# Substitutions in an antibody Fv against a Streptomyces acyl carrier protein

The target was an acyl carrier protein from Streptomyces lavendulae.

Target sequence: MTTEDFGEDIESIRRWVADKLIEIISELLRRDVRDVNPKTGLECELELDSIHRVELSTRISRICGISAEVEEMDDAETFGQLTEIIAQAVSTASKKRDGIRNA

Starting Fv, numbered sequentially along each chain: VH: EVQLQQSGPELVKPGASVKMSCKASGYLFTFYWMHWVKQKPGQGLEWIGYIKQRSGTIKYNEKFKGKATLTSDKSSSTAYMELSSLTSEDSAVYYCARGKVMSYWGQGTLVTVSA VL: DIVMTQSPATLSVTPGDRVSLSCRASQSVGHELHWYRQKSHESPRLLIKYASVLMSGIPSRFSGSGSGSDFTLSINSVEPEDVGVYYCQNSLGGTYTFGSGTKLEIK

Predicted complex (target, then binder):
Amino acid sequence: MTTEDFGEDIESIRRWVADKLIEIISELLRRDVRDVNPKTGLECELELDSIHRVELSTRISRICGISAEVEEMDDAETFGQLTEIIAQAVSTASKKRDGIRNA
Amino acid sequence: EVQLQQSGPELVKPGASVKMSCKASGYLFTFYWMHWVKQKPGQGLEWIGYIKQRSGTIKYNEKFKGKATLTSDKSSSTAYMELSSLTSEDSAVYYCARGKVMSYWGQGTLVTVSA
Amino acid sequence: DIVMTQSPATLSVTPGDRVSLSCRASQSVGHELHWYRQKSHESPRLLIKYASVLMSGIPSRFSGSGSGSDFTLSINSVEPEDVGVYYCQNSLGGTYTFGSGTKLEIK
Repeated sequence: MTTEDFGEDIESIRRWVADKLIEIISELLRRDVRDVNPKTGLECELELDSIHRVELSTRISRICGISAEVEEMDDAETFGQLTEIIAQAVSTASKKRDGIRNA
Repeated sequence: EVQLQQSGPELVKPGASVKMSCKASGYLFTFYWMHWVKQKPGQGLEWIGYIKQRSGTIKYNEKFKGKATLTSDKSSSTAYMELSSLTSEDSAVYYCARGKVMSYWGQGTLVTVSA
Repeated sequence: DIVMTQSPATLSVTPGDRVSLSCRASQSVGHELHWYRQKSHESPRLLIKYASVLMSGIPSRFSGSGSGSDFTLSINSVEPEDVGVYYCQNSLGGTYTFGSGTKLEIK
């Protein structure tokens, strides 16, 4: 996965991340979550508590091959914000693994 | 690299106002909240308030309503705090701290209120 | 408002000791409890978030436990660089309150 153009590759990453987040959230809540959109509140609508949030961050980081220490995830309030943060982290990690820009 | 560079020390007279800055670099400014924290010499930490950079939402500790005013400028990635009607009780180091859980802190701005 | 009570106020120890610092909230905060250390003349540093999640770069001798209203920061073998003031802080409901701190000293 290459990210020479910020817009197009990042949008594909966002869609993939969103799908994975829905899967993980459904597992954590032990129910099939539906009608999730970018404006959906993580705490107020999905009712994720702080332990859910930590576990979600751990699982999505492992799946995406990014650091579990992506601190921006704590600041997200909506599903869209969380997706955006993770997609950015995935894009950044992909550029570093290429090594071309730093070699 | 993440940096929070706070403005330099201030020596001010009682009754005046002071506005200090916290310039952020090395990360996406709008992704994080910014908190401000007061610490009087030899004393503990006291939360002043936060601003959520994305929405502009501000929350103050009730104790600091009317004393502190939080603003930010997204185009320069800079958070500001203004303290008004200064008294000797306002002499302290003031920190900006990034993130909901305050994961990164500036170096502090010393404010000294002296007649 | 939620009051955060830390004890002891000062703890004097020998390198190698296991120590525990206590933080009690006046009402349940769930896991919305974070620990900071402030070394002399430095900014505070986040050590542990959400009661038990150790931050990157913090030595594994540090750990956090507890939930609800009673929390503990443990250092399983104190080193000289661990001196400083330790603060707990709640974040429940978007309200942020620090404890009064525990000063850790080496004898």

All structures and effects on binding described here were computed, not measured.

## Tyrosine in place of heavy-chain Phe31, isoleucine in place of heavy-chain Ser103

This variant was predicted to bind worse than the starting Fv, which remained the working design. Phe31 had rested against target Glu72, Glu84 and Ile85, while Ser103 had hydrogen-bonded to target Glu71. The new complex could not be modelled reliably, leaving the cause unclear.

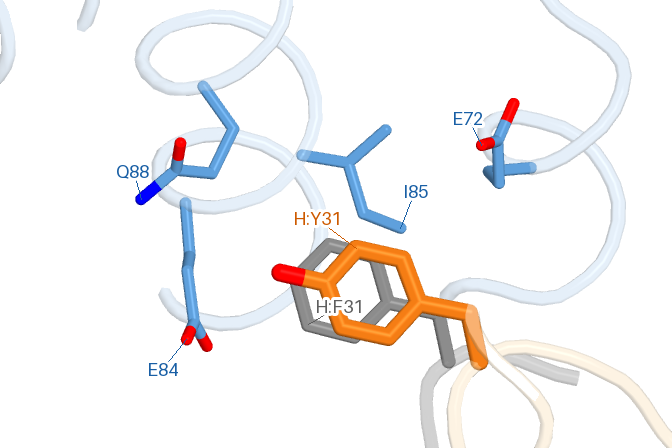
Tyrosine (orange) in place of heavy-chain Phe31 (gray), with target Glu72, Glu84, Ile85 and Gln88 in blue. These views use one predicted model apiece and draw its polar contacts as dashes; the text counts only contacts that most of the models share.

## Phenylalanine in place of heavy-chain Tyr32

The modelled interaction got stronger, and Phe32 entered the working design. The ring still lay against target Glu71 and Glu72, although the hydrogen bond to Glu72 was gone. Tyrosine's hydroxyl may have cost more in shed water than that bond repaid.

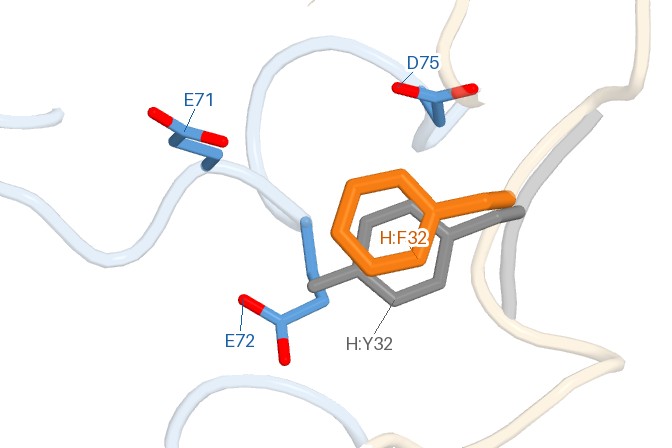
Phenylalanine in place of heavy-chain Tyr32, beside target Glu71, Glu72 and Asp75.

## Arginine in place of heavy-chain Phe32, tyrosine in place of heavy-chain Gly99

Predicted affinity was far lower, and the pair was dropped. It removed the ring contacting target Glu71 and Glu72 and added bulk where glycine had grazed target Asp75. Crowding was plausible, but there was no dependable structure to confirm it.

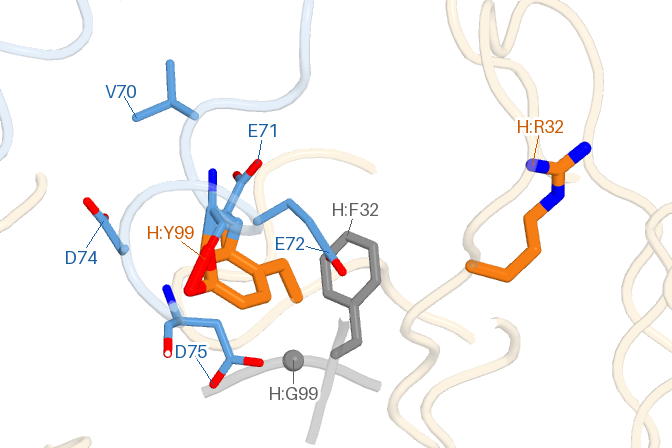
Arginine and tyrosine in place of heavy-chain Phe32 and Gly99, with target Glu71, Glu72 and Asp75.

## Glycine in place of light-chain Val53, asparagine in place of light-chain Ser56

These substitutions were predicted to weaken binding greatly and were discarded. Val53 had made hydrophobic contact with target Val54, and Ser56 had hydrogen-bonded to target Glu69. Glycine presumably forfeited that hydrophobic contact, though the variant's placement was uncertain and neither change was tried alone.

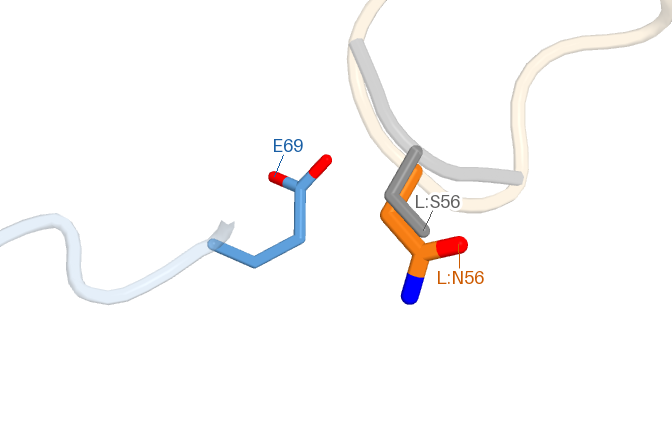
Asparagine in place of light-chain Ser56, near target Glu69.

## Asparagine in place of heavy-chain Phe32, lysine in place of light-chain Met55

Predicted affinity was essentially unchanged, so the working design stood. Asn32 only brushed target Glu72 and Asp75, whereas Lys55 lay against target Glu71, which methionine had scarcely reached. The Fv shifted: heavy-chain Tyr27 met target Glu72, and heavy-chain Phe31 left target Glu72, Glu84 and Ile85. Gains and losses may have cancelled.

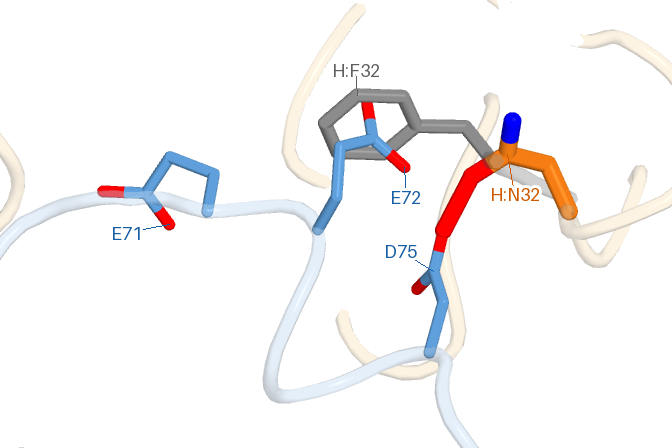
Asparagine in place of heavy-chain Phe32, with target Glu71, Glu72 and Asp75.

## Tyrosine alone in place of heavy-chain Phe31

This substitution was predicted to boost binding and was kept. Tyrosine retained phenylalanine's contacts with target Glu72 and Ile85 but lost those with Glu84 and Gln88, which did not explain the gain. The result cast suspicion on heavy-chain Ile103 in the first variant, although the residue at heavy-chain position 32 had also differed there.

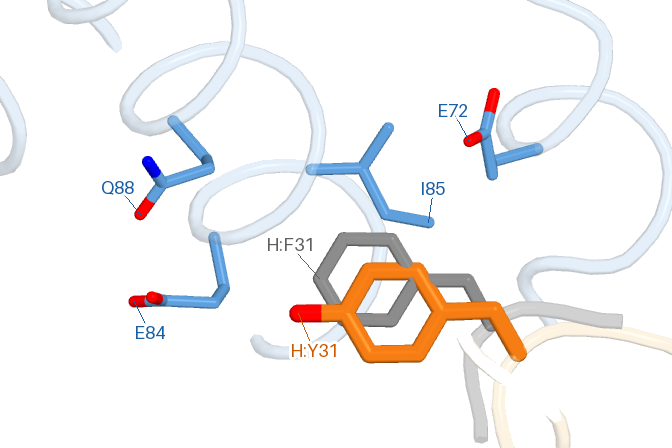
Tyrosine in place of heavy-chain Phe31, with target Glu72, Glu84, Ile85 and Gln88.

## Asparagine in place of heavy-chain Lys52, glutamine in place of heavy-chain Arg54

The modelled interaction got much weaker, and neither change was retained. Lys52's salt bridge and packing with target Glu77 gave way to a hydrogen bond, while Gln54 met target Gln81 as arginine had. Removing positive charges opposite such an acidic surface was the likely cost.

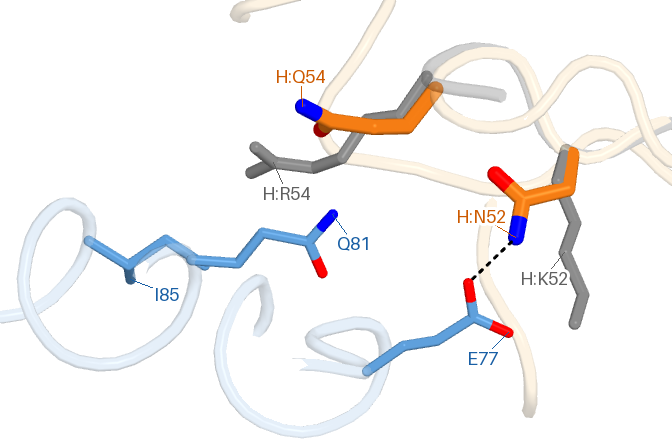
Asparagine and glutamine in place of heavy-chain Lys52 and Arg54, with target Glu77, Gln81 and Ile85.

## Leucine in place of light-chain Ser56

The variant was predicted to bind about equally well, and serine stayed. Leucine kept contact with target Glu69 without serine's hydrogen bond, suggesting that the bond was dispensable.

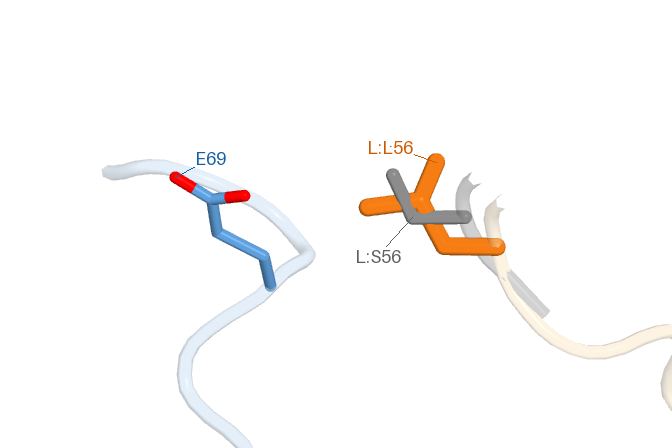
Leucine in place of light-chain Ser56, beside target Glu69.

## Phenylalanine in place of heavy-chain Trp33

Predicted affinity was lower, so tryptophan remained. The backbone hydrogen bond to target Asp75 survived, but the smaller ring leaned on target Glu77 instead of Asp75. Tryptophan's broader face apparently suited this site better.

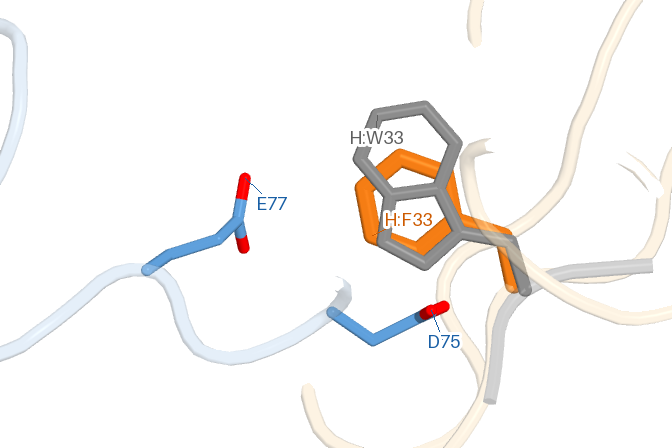
Phenylalanine in place of heavy-chain Trp33, with target Asp75 and Glu77.

## Glutamate in place of heavy-chain Tyr27

This change was predicted to diminish binding sharply and was rejected. Tyr27 had made no consistent target contact, but glutamate brought a negative charge close to target Glu72, probably causing repulsion. Heavy-chain Tyr31 and Phe32 lost their respective contacts with target Glu72 and Glu71. Tyr31 gained contact with target Gln81 and a hydrogen bond to Glu84, and heavy-chain Arg98 formed a salt bridge with target Glu72, but these evidently did not compensate.

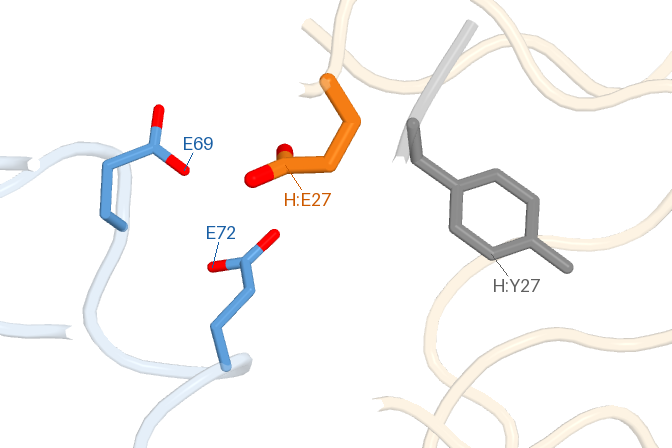
Glutamate in place of heavy-chain Tyr27, with target Glu69 and Glu72.

## Asparagine in place of heavy-chain Ser103, phenylalanine in place of light-chain Leu33

Together these were predicted to strengthen binding, and both joined the working design. Asn103 packed against target Glu71, where serine had offered a hydrogen bond. Light-chain residue 33 had no stable target contact before or after, though it might have acted through the shape of its loop. Neither substitution could be credited separately.

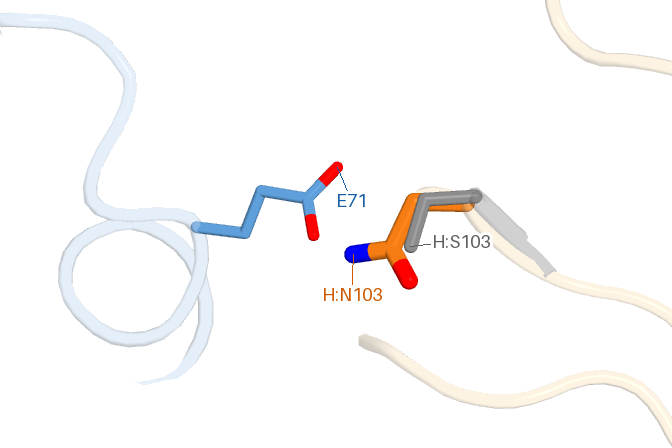
Asparagine in place of heavy-chain Ser103, beside target Glu71.

## Arginine in place of heavy-chain Tyr31

The modelled interaction held roughly steady, and tyrosine was retained. Arginine likewise lay against target Glu72 and Ile85 and formed no salt bridge, so extra positive charge did not appear to help automatically.

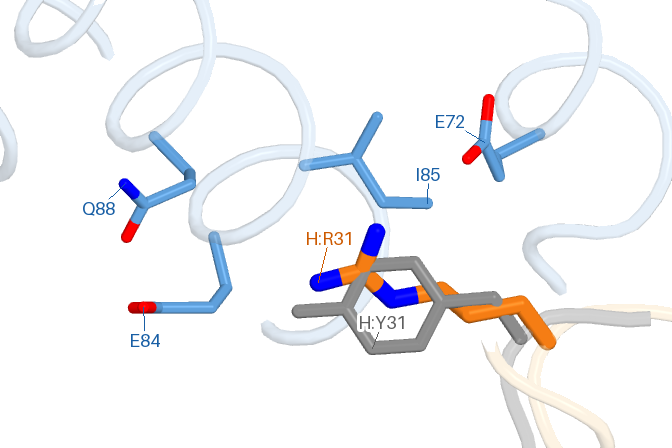
Arginine in place of heavy-chain Tyr31, with target Glu72, Glu84, Ile85 and Gln88.

## Asparagine in place of heavy-chain Val101

Predicted affinity hardly moved, and valine stayed. Asparagine hydrogen-bonded to target Asp74, which valine had only skimmed, but heavy-chain Asn103 lost contact with target Glu71, possibly offsetting the new bond.

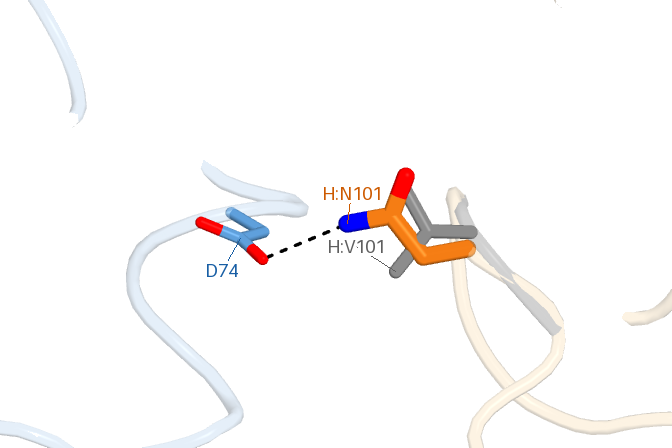
Asparagine in place of heavy-chain Val101, near target Asp74.

## Leucine in place of light-chain Ser56, in the updated working design

Predicted binding was again about the same, and leucine was not adopted. As before, contact with target Glu69 persisted without the hydrogen bond.

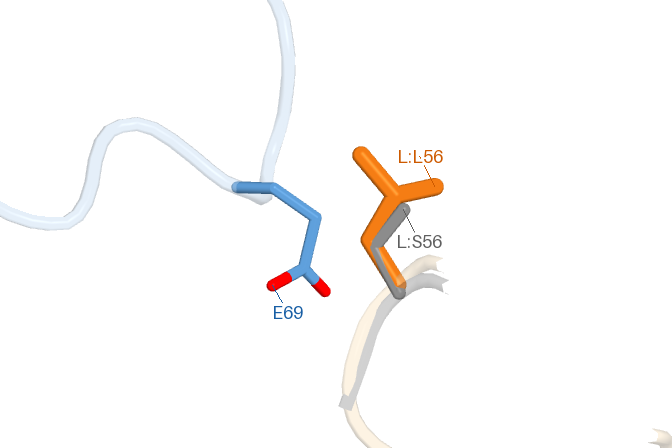
Leucine in place of light-chain Ser56, with target Glu69.

## Tyrosine in place of heavy-chain Arg54, isoleucine in place of heavy-chain Arg98

This variant was predicted to bind far worse and was set aside. Arg54 had contacted target Gln81, and Arg98 had formed a salt bridge with target Glu71. Lost charge complementarity was again a reasonable inference, but no trustworthy arrangement emerged and the two effects could not be separated.

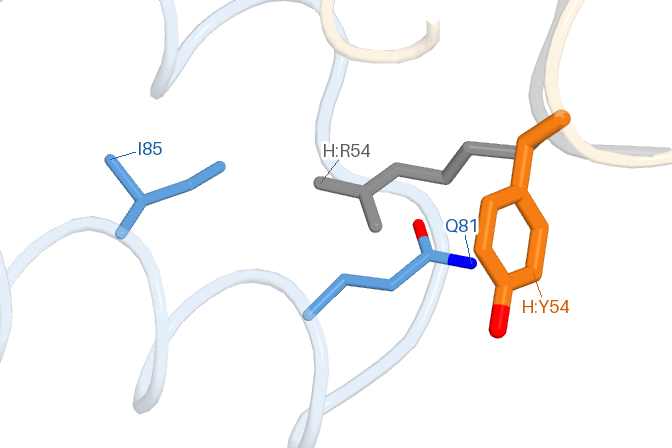
Tyrosine in place of heavy-chain Arg54, overlaid on the working design's pose, with target Gln81 and Ile85.

## The resulting design and the target's preferences

The best design carried heavy-chain Tyr31, Phe32 and Asn103 with light-chain Phe33. Its interface was modelled with confidence, and its predicted affinity was far higher than that of the starting Fv.

Final sequence: VH: EVQLQQSGPELVKPGASVKMSCKASGYLFTYFWMHWVKQKPGQGLEWIGYIKQRSGTIKYNEKFKGKATLTSDKSSSTAYMELSSLTSEDSAVYYCARGKVMNYWGQGTLVTVSA VL: DIVMTQSPATLSVTPGDRVSLSCRASQSVGHEFHWYRQKSHESPRLLIKYASVLMSGIPSRFSGSGSGSDFTLSINSVEPEDVGVYYCQNSLGGTYTFGSGTKLEIK

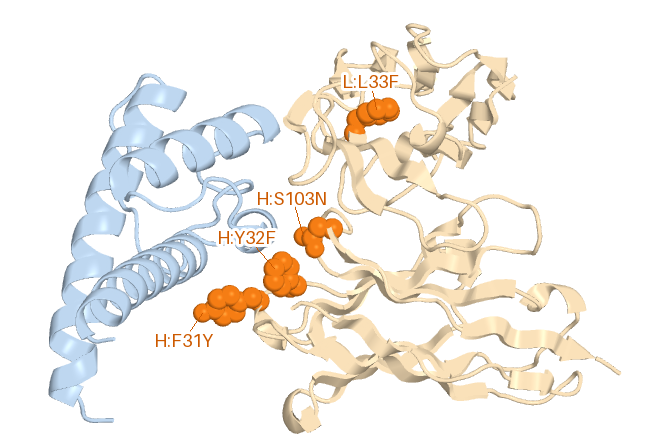
The final complex, with the target pale blue, the Fv pale orange and the substituted side chains as orange spheres.

The predictions favored basic side chains paired with the target's acids. Heavy-chain Lys52, Arg98 and Lys100 formed salt bridges with target Glu77, Glu71 and Glu43, respectively, and light-chain Lys49 with target Asp74. Lys52 and Arg98 were replaced only alongside heavy-chain Arg54, and Lys100 and Lys49 were never varied, so their individual importance remained uncertain.

The models also favored large packing side chains in the first heavy-chain binding loop: tyrosine or arginine at 31 against target Glu72 and Ile85, phenylalanine over tyrosine at 32 against target Glu71 and Glu72, and tryptophan at 33 against target Asp75. Heavy-chain Asn103 and light-chain Phe33 were favored as a pair. Light-chain His31, Tyr50 and Val53 covered the target's uncharged patch of Ser50, Ile51 and Val54, while light-chain position 56 accepted serine or leucine.

The predictions argued against glutamate at heavy-chain position 27, a smaller ring in place of heavy-chain Trp33, and stripping away basic residues. Less certainly, since the evidence came from paired substitutions, they disfavored bulk at heavy-chain Gly99, isoleucine at heavy-chain position 103 and glycine at light-chain position 53. Gaining or losing a hydrogen bond was, by itself, a poor guide to predicted affinity.